Researcher: The target is a YgiT-type zinc finger protein from the Rhizobium/Agrobacterium group.

Target sequence: MDLTDKAESKCVVVDCGICGSPGAMESIETDNFTYGSGDDSVVLSVLVPVVSCSVCEEAYTGEAAEIIRDAAVRQHLASL

Starting minibinder: QPLFFPSRIRFKSEERRREVRAEFVLRALGIPASEFSRLSVETLASRVREVAEARGLRPRDGVYYNPFGLGPVPAGEYDELLRRNLEEIRAVLQ

Backbone model:
């Protein structure tokens, strides 16, 4: 039995970091971001925790996502 | 706990995004809006660097964590990143 599939489909309930409301939903989503500027820029794709709050109607990423983005940049640079 | 690096994936409005970012930066710096408005951008940038470093977010191999979210930046872009974002926040608080 692959417990990873269950964890990947599951939303986690968290407090919203913006408005403080209980019951915001955290799930893994794809985020595309740009590293660098000008001719040397690259668009990278990561799977990051995203919090969606029905009260303030925002969806955001926090520190965990920044750590994942940093790792993706370093992996990309190492592959060059 | 409050997030140091909130970034919005989906925006309800640009005005709201700017307000949220300003609020989180004030929390991260531990200062009121009036002090933020009084201090120079250079002083504010130094404080952002100090907070980031205290949290272990140091530049390594020419790659800097972005304290404003949305992914790291090359070291050569970091000073302008700080200046641009702090000026935007100052504009929101005025």
């Amino acid at each position: 039995m692959d417990l990873t599939d269950k964890a990947e489909s599951k939303c986690v309930v968290v407090d919203c970091g913006i408005c403080g409301s209980p019951g915001a939903m955290e799930s893994i989503e794809t985020d595309n971001f740009t590293y660098g500027s000008g001719d040397d820029s690259v668009v990278l794709s990561v799977l990051v925790p995203v919090v969606s709050c029905s009260v303030c109607e925002e969806a955001y990423t926090g520190e965990a996502a920044e750590i994942i983005r940093d790792a993706a940049v370093r992996q990309h640079l190492a592959s060059l | 706990q409050p997030l140091f690096f909130p970034s919005r994936i989906r925006f309800k409005s640009e005005e709201r995004r700017r307000e949220v970012r300003a609020e989180f930066v004030l929390r991260a710096l531990g200062i009121p809006a009036s002090e933020f408005s009084r201090l120079s951008v250079e002083t504010l940038a130094s404080r952002v660097r100090e907070v980031a470093e205290a949290r272990g977010l140091r530049p390594r191999d020419g790659v800097y964590y972005n304290p404003f979210g949305l992914g790291p930046v090359p070291a050569g872009e970091y000073d302008e990143l700080l200046r641009r974002n702090l000026e935007e926040i100052r504009a929101v608080l005025q």

All structures and binding effects discussed here are predicted by computation rather than measured.

What does N66S, in a binder loop, do?

Modeller: It ranks lower than the starting design, which stays the baseline. Asparagine and serine both only graze the target's Glu66. Elsewhere, binder Arg10 stops resting against target Ala59, but the local contacts don't explain the loss.

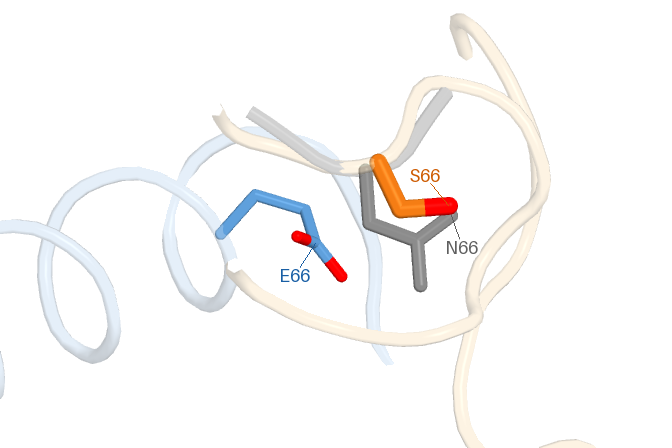
N66S beside target Glu66, with the old side chain in gray, the new one in orange and the target in blue. Each close-up shows one of several predicted models, with close polar atoms joined by dashes; the text follows the consensus of the predictions, so the two can differ.

Researcher: What about L70H, further along that loop?

Modeller: That is a predicted gain, and His70 joins the baseline. Leucine only brushes the target's Phe33, Glu66 and Arg69, whereas histidine's backbone hydrogen-bonds to Glu66. A polar residue may suit these charged surroundings better. The gain comes even though binder Ser7, Arg16 and Arg27 lose polar contacts.

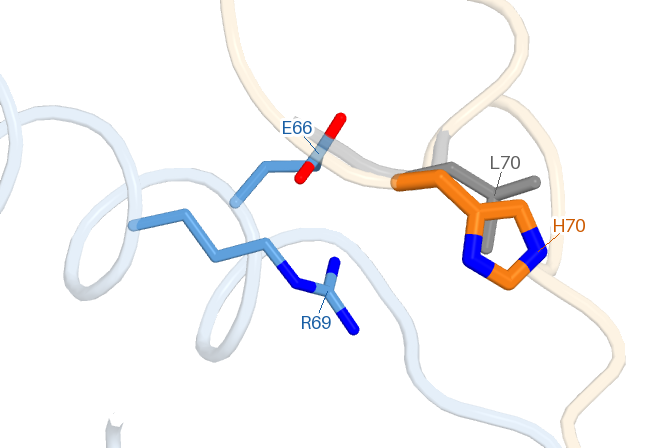
L70H with target Glu66 and Arg69.

Researcher: And the loop change R60K?

Modeller: It is predicted to be neutral, so Arg60 stays. Either residue lies against target Arg74 and hydrogen-bonds to it through the backbone. Lysine removes a close approach of like charges, but binder Asp61 loses its salt bridge to Arg74, so the effects may cancel.

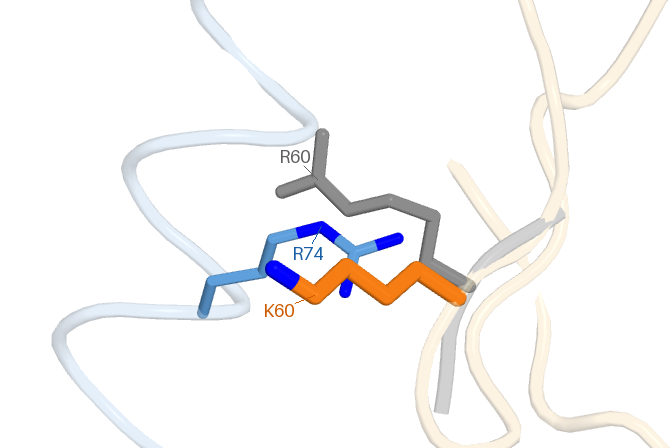
R60K next to target Arg74.

Researcher: How does P6F fare, just before the binder's first strand?

Modeller: It ranks level with the baseline and isn't kept. Phenylalanine retains proline's contact with target Tyr60 and also reaches Ile18, with no evident benefit from the extra hydrophobic surface.

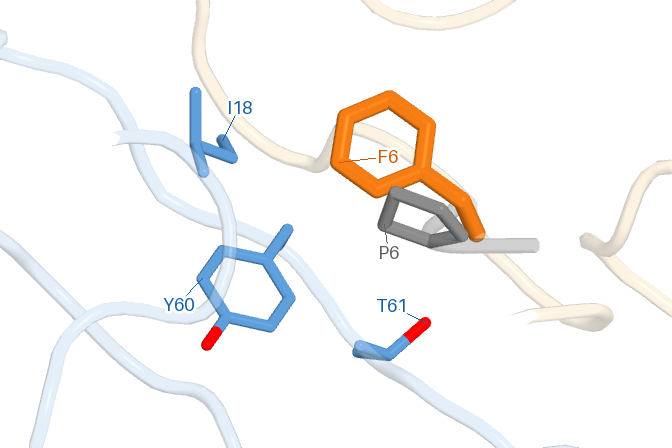
P6F among target Ile18, Tyr60 and Thr61.

Researcher: Y65W puts a larger ring in a loop. What follows?

Modeller: The ranking hardly moves, and Tyr65 remains. Tyrosine only skims target Glu66, while tryptophan settles against both Glu66 and Ile67. Again, added contact doesn't amount to a predicted gain.

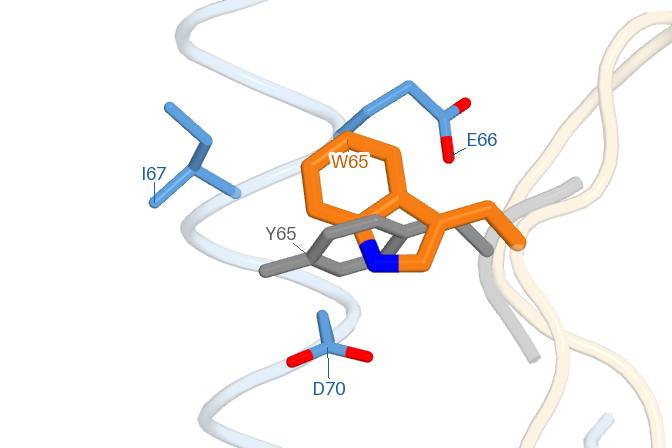
Y65W with target Glu66, Ile67 and Asp70.

Researcher: What happens with F5K, in the N-terminal loop?

Modeller: It brings a large predicted loss and is discarded. Neither residue holds a steady contact with the target. However, binder Ile9 loses its backbone hydrogen bond to target Ala59 and its packing against Thr61, which new contacts to target Glu58 don't offset. Lysine may disturb the neighbouring strand indirectly.

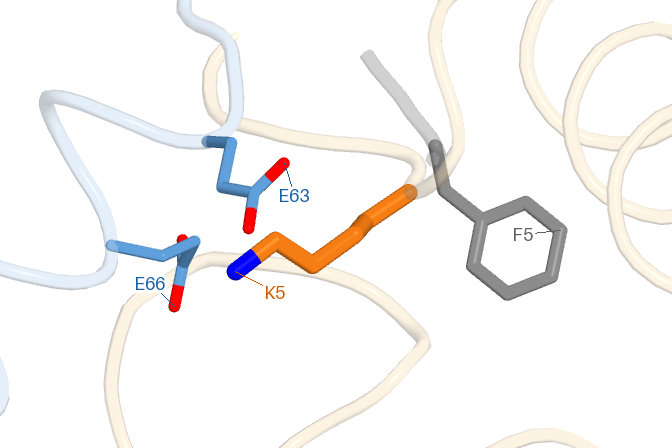
F5K with target Glu63 and Glu66.

Researcher: And reversing a charge in the fourth helix, with E77R?

Modeller: That is computed to be unfavorable, so Glu77 stays. Glutamate sits against target Gly36 and hydrogen-bonds to both the backbone and side chain of Ser37. Arginine keeps only the side-chain bond. A carboxylate can accept a hydrogen bond from a backbone amide, which probably makes it the better match for this target loop.

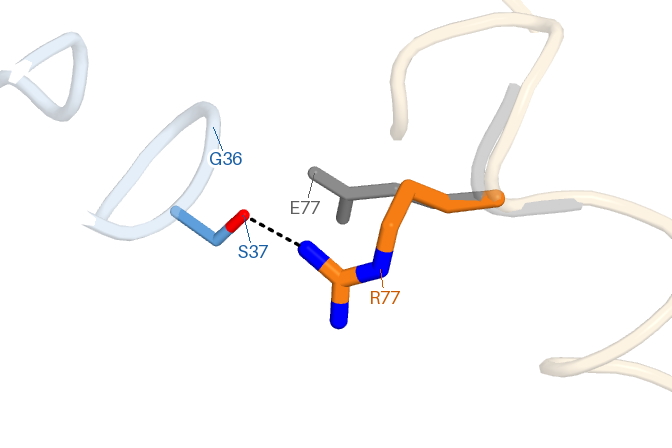
E77R beside target Gly36 and Ser37.

Researcher: What about R8K/V20Y/V73M, spanning the first strand, the first helix and a loop?

Modeller: This mutant ranks far lower and is dropped. In the baseline, binder Arg8 and Val20 both lean on target Ile18, and binder Val73 lightly touches target Tyr35. The mutant can't be placed reliably on the target. Crowding around Ile18 is conceivable, but no single change can be blamed.

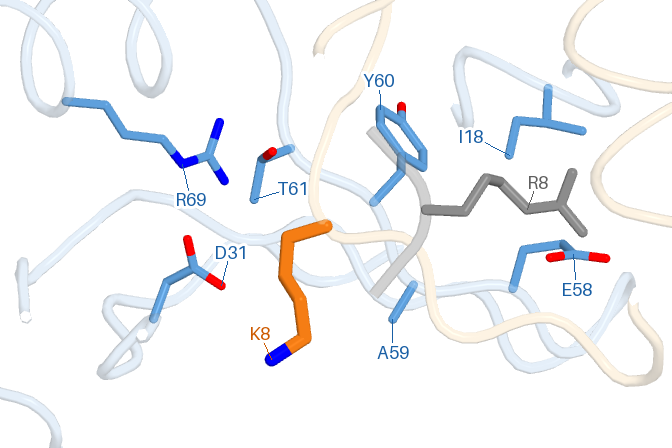
R8K laid onto the earlier design's pose, with target residues including Ile18, Glu58 and Tyr60.

Researcher: Back at loop position 6, what does P6E do?

Modeller: It is predicted to be neutral, leaving Pro6 in place. Glutamate gives up the packing against target Tyr60 and just grazes Thr61. Meanwhile binder Phe5 meets target Glu66 and binder Arg55 forms a salt bridge with target Glu63, perhaps compensating.

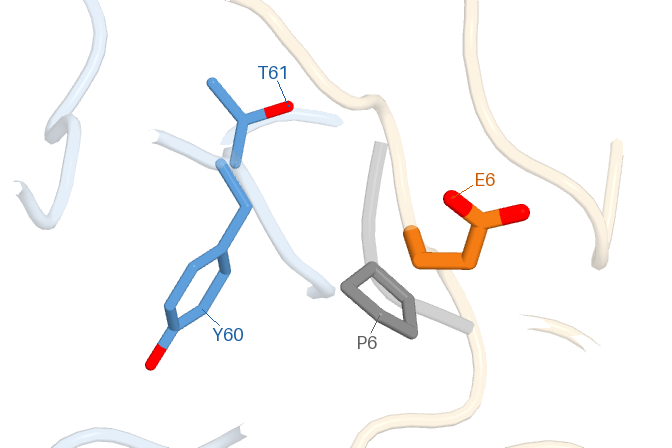
P6E near target Tyr60 and Thr61.

Researcher: And R27V, in the first helix?

Modeller: There is no appreciable predicted gain or loss, so the baseline stands. Binder Arg27 has had no steady target contact since L70H, and valine makes none either, which fits the result.

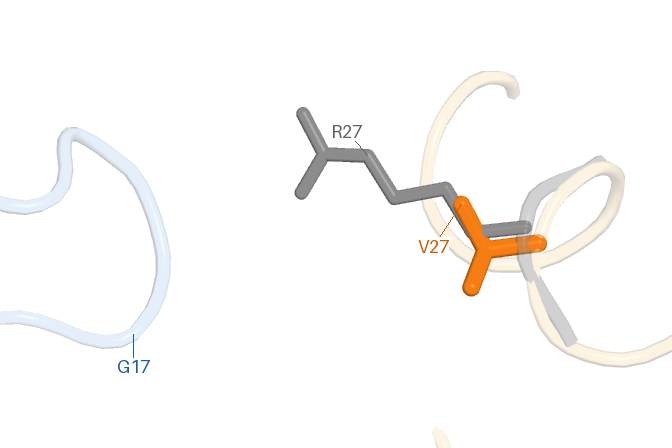
R27V with target Gly17.

Researcher: How does G71V/P74S/E77A do, in the fourth helix and the loop before it?

Modeller: It is predicted to be strongly deleterious and isn't carried forward. In the baseline, the backbone of binder Gly71 bonds to target Glu66, Pro74 rests on target Tyr35 and Gly36, and Glu77 holds target Ser37. No dependable pose emerges for the mutant. Replacing glycine and proline could reshape the loop, and alanine lacks glutamate's hydrogen-bonding group, but these effects can't be separated.

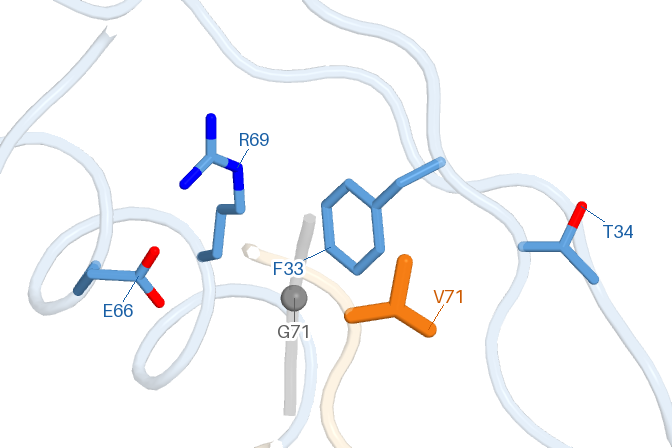
G71V with target Phe33, Thr34, Glu66 and Arg69.

Researcher: What does H70W do in that loop?

Modeller: It ranks lower, so His70 is retained. Tryptophan makes no lasting target contact, and the backbone hydrogen bonds from binder positions 70 and 71 to target Glu66 both disappear, although binder Ser7 and Phe11 gain contacts. With leucine also ranking below histidine, this spot may disfavor bulky hydrophobic residues.

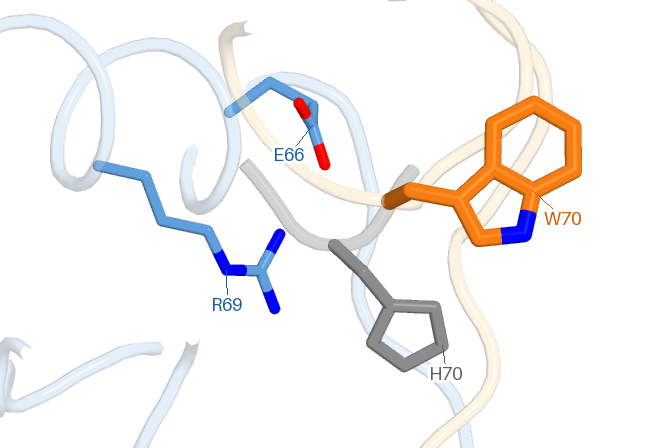
H70W beside target Glu66 and Arg69.

Researcher: What about F5Y/S46A/A75K, in the N-terminal loop and the third and fourth helices?

Modeller: Together they are computed to be favorable, and all three enter the baseline. None of these positions steadily touches the target, before or after. Elsewhere, binder Ile9 gains packing against target Val50, and the backbone of binder Lys12 bonds to target Glu58. The benefit seems indirect and can't be assigned to one change.

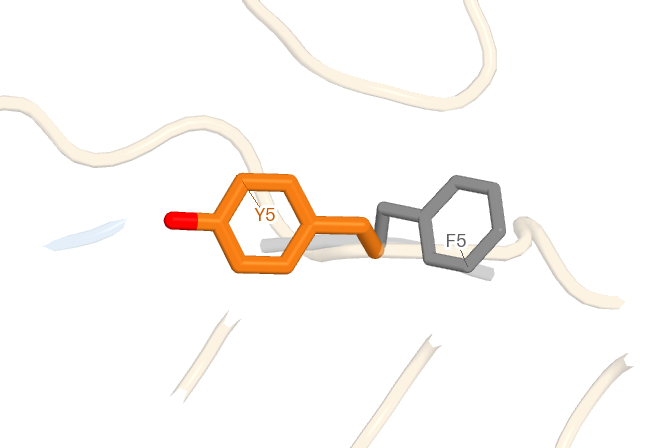
F5Y, with no target residue close enough to be drawn.

Researcher: And L3R/P6F/R10N, in the N-terminal loop and first strand?

Modeller: The result is a predicted loss, and the baseline holds. Binder Leu3 lies against target Gly62, Glu63 and Glu66, whereas arginine there only brushes Glu63. Binder Arg10 has a salt bridge to target Glu29, a hydrogen bond to Ser52 and backbone pairing with Ala59, all of which asparagine loses. The pose shifts, and binder Phe6 replaces Ser7 in pairing with target Thr61. P6F alone was neutral on an earlier baseline, which casts suspicion on the other two changes.

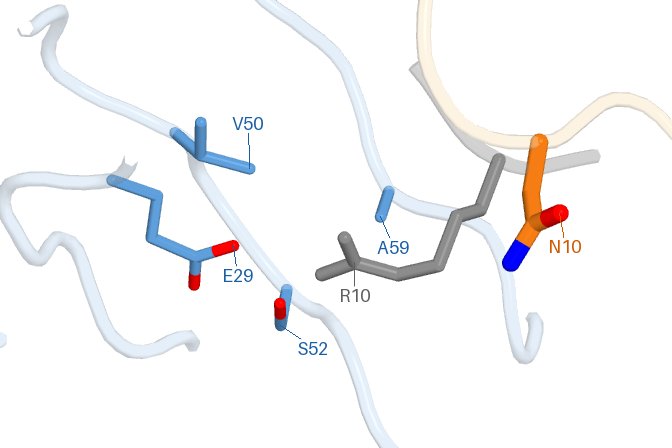
R10N with target Glu29, Val50, Ser52 and Ala59.

Researcher: How about Q1L/R8Y/K12R, in that strand and its flanking loops?

Modeller: It ranks below the baseline and is set aside. Binder Leu1 makes fuller contact with target Glu63 than glutamine does. Tyrosine at position 8 still meets target Ile18, but trades arginine's salt bridge with target Glu58 for packing and a hydrogen bond. Binder Arg12 loses lysine's backbone bond to the same glutamate. Poorer pairing with Glu58 may outweigh the added packing.

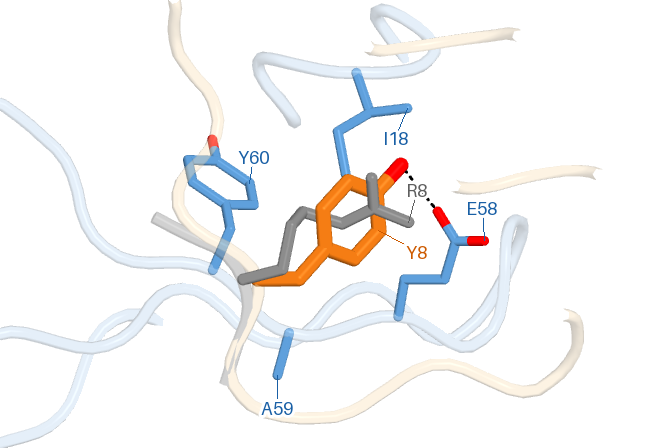
R8Y among target Ile18, Glu58, Ala59 and Tyr60.

Researcher: And Q1K/S7N/R8Y, in the same region?

Modeller: This is predicted to be deleterious too, so none is kept. Binder Lys1, like glutamine, only skims target Glu63, and binder Asn7 preserves the backbone bond to target Thr61. Tyrosine lies against target Ile18 and Glu58 without the salt bridge. Both mutants containing R8Y rank lower, suggesting that the charge matters, though neither isolates it.

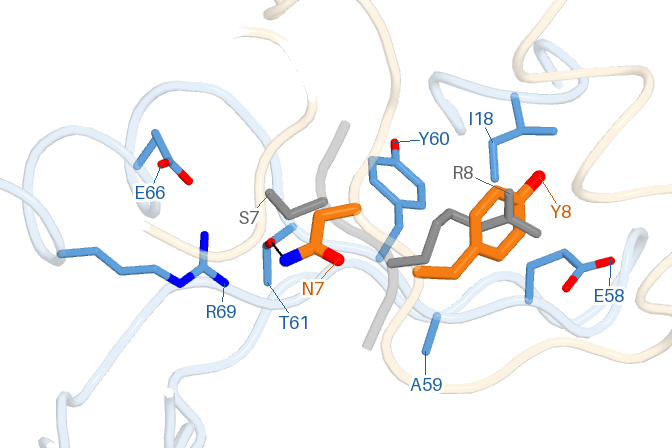
S7N/R8Y with target residues including Ile18, Glu58 and Thr61.

Researcher: What does P72Y do, in the loop before the fourth helix?

Modeller: It is computed to be highly unfavorable, and Pro72 stays. Proline nestles against Arg69, Asp70 and Val73 on the target's helix, while the tyrosine mutant has no trustworthy pose. The compact ring probably both fits that surface and restrains the loop in a way tyrosine cannot.

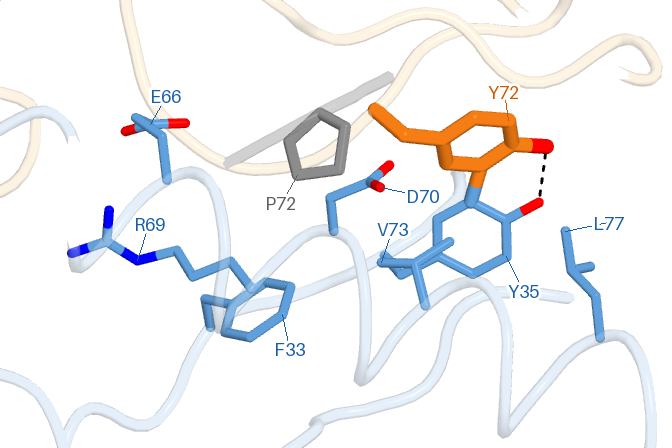
P72Y with target residues including Arg69, Asp70 and Val73.

Researcher: And L3I, in the N-terminal loop?

Modeller: It ranks higher and becomes the baseline. Isoleucine touches the same target residues as leucine: Gly62, Glu63 and Glu66. Binder Arg8 also gains packing against target Glu58. Branching nearer the backbone may seat this segment better, though the contacts say little about why.

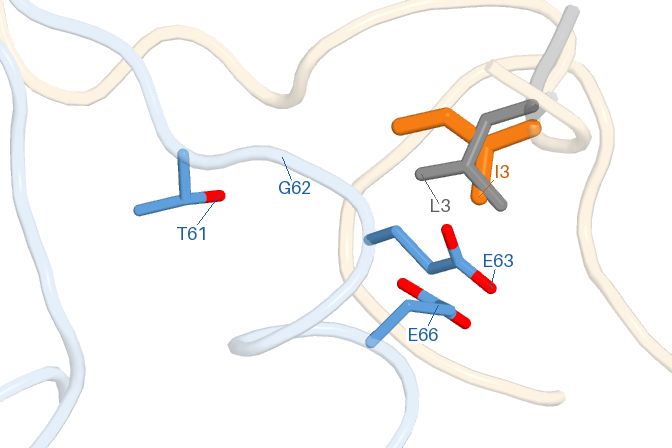
L3I beside target Thr61, Gly62, Glu63 and Glu66.

Researcher: Which design is best overall?

Modeller: The one carrying L3I/F5Y/S46A/L70H/A75K. It ranks far higher than the start, and its interface is predicted with confidence.

Final sequence: QPIFYPSRIRFKSEERRREVRAEFVLRALGIPASEFSRLSVETLAARVREVAEARGLRPRDGVYYNPFGHGPVPKGEYDELLRRNLEEIRAVLQ

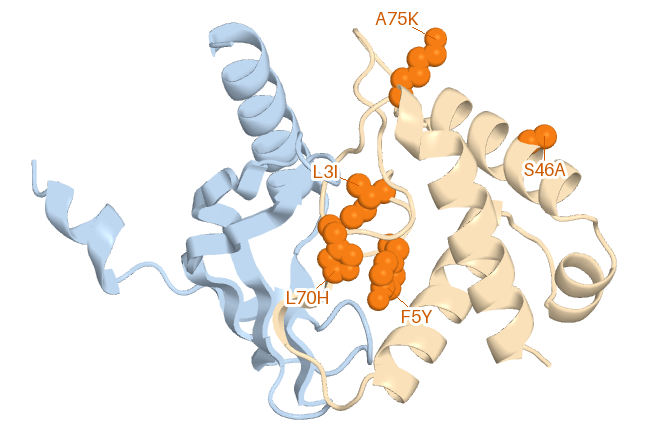
The whole final complex, with the target in pale blue, the binder in pale orange and side chains that differ from the start as orange spheres.

Researcher: What does this target want from a binder?

Modeller: The predictions favor two main contact regions. One is a binder strand whose backbone, at Ser7, Ile9 and Arg10, pairs with target Thr61 and Ala59. Hydrophobic Ile9 covers target Val50 and Tyr60, while arginines at binder positions 8 and 10 meet target Glu58 and Glu29, although both were changed only in combinations. Alongside, binder Val20 and Phe24 give target Ile18 a nonpolar partner, and isoleucine is preferred to leucine at position 3.

The other region runs along the target's helix to its Gly36 loop. Binder Asp61 offers a negative charge to target Arg74, and binder Val63 and Pro72 fit compactly against the helix. Binder Pro74 covers target Tyr35, and Glu77 supplies hydrogen-bond acceptors for target Ser37. Histidine is the best of the residues tried at position 70, though it is not among the final design's steady contacts.

The predictions argue against lysine in place of an aromatic residue at binder position 5, tryptophan at 70, tyrosine at 72, arginine at 77 and serine at 66. Larger rings at 6 and 65 add contact without predicted benefit, so preserving the strand pairing, its salt bridges and the compact loop looks more useful than adding bulk.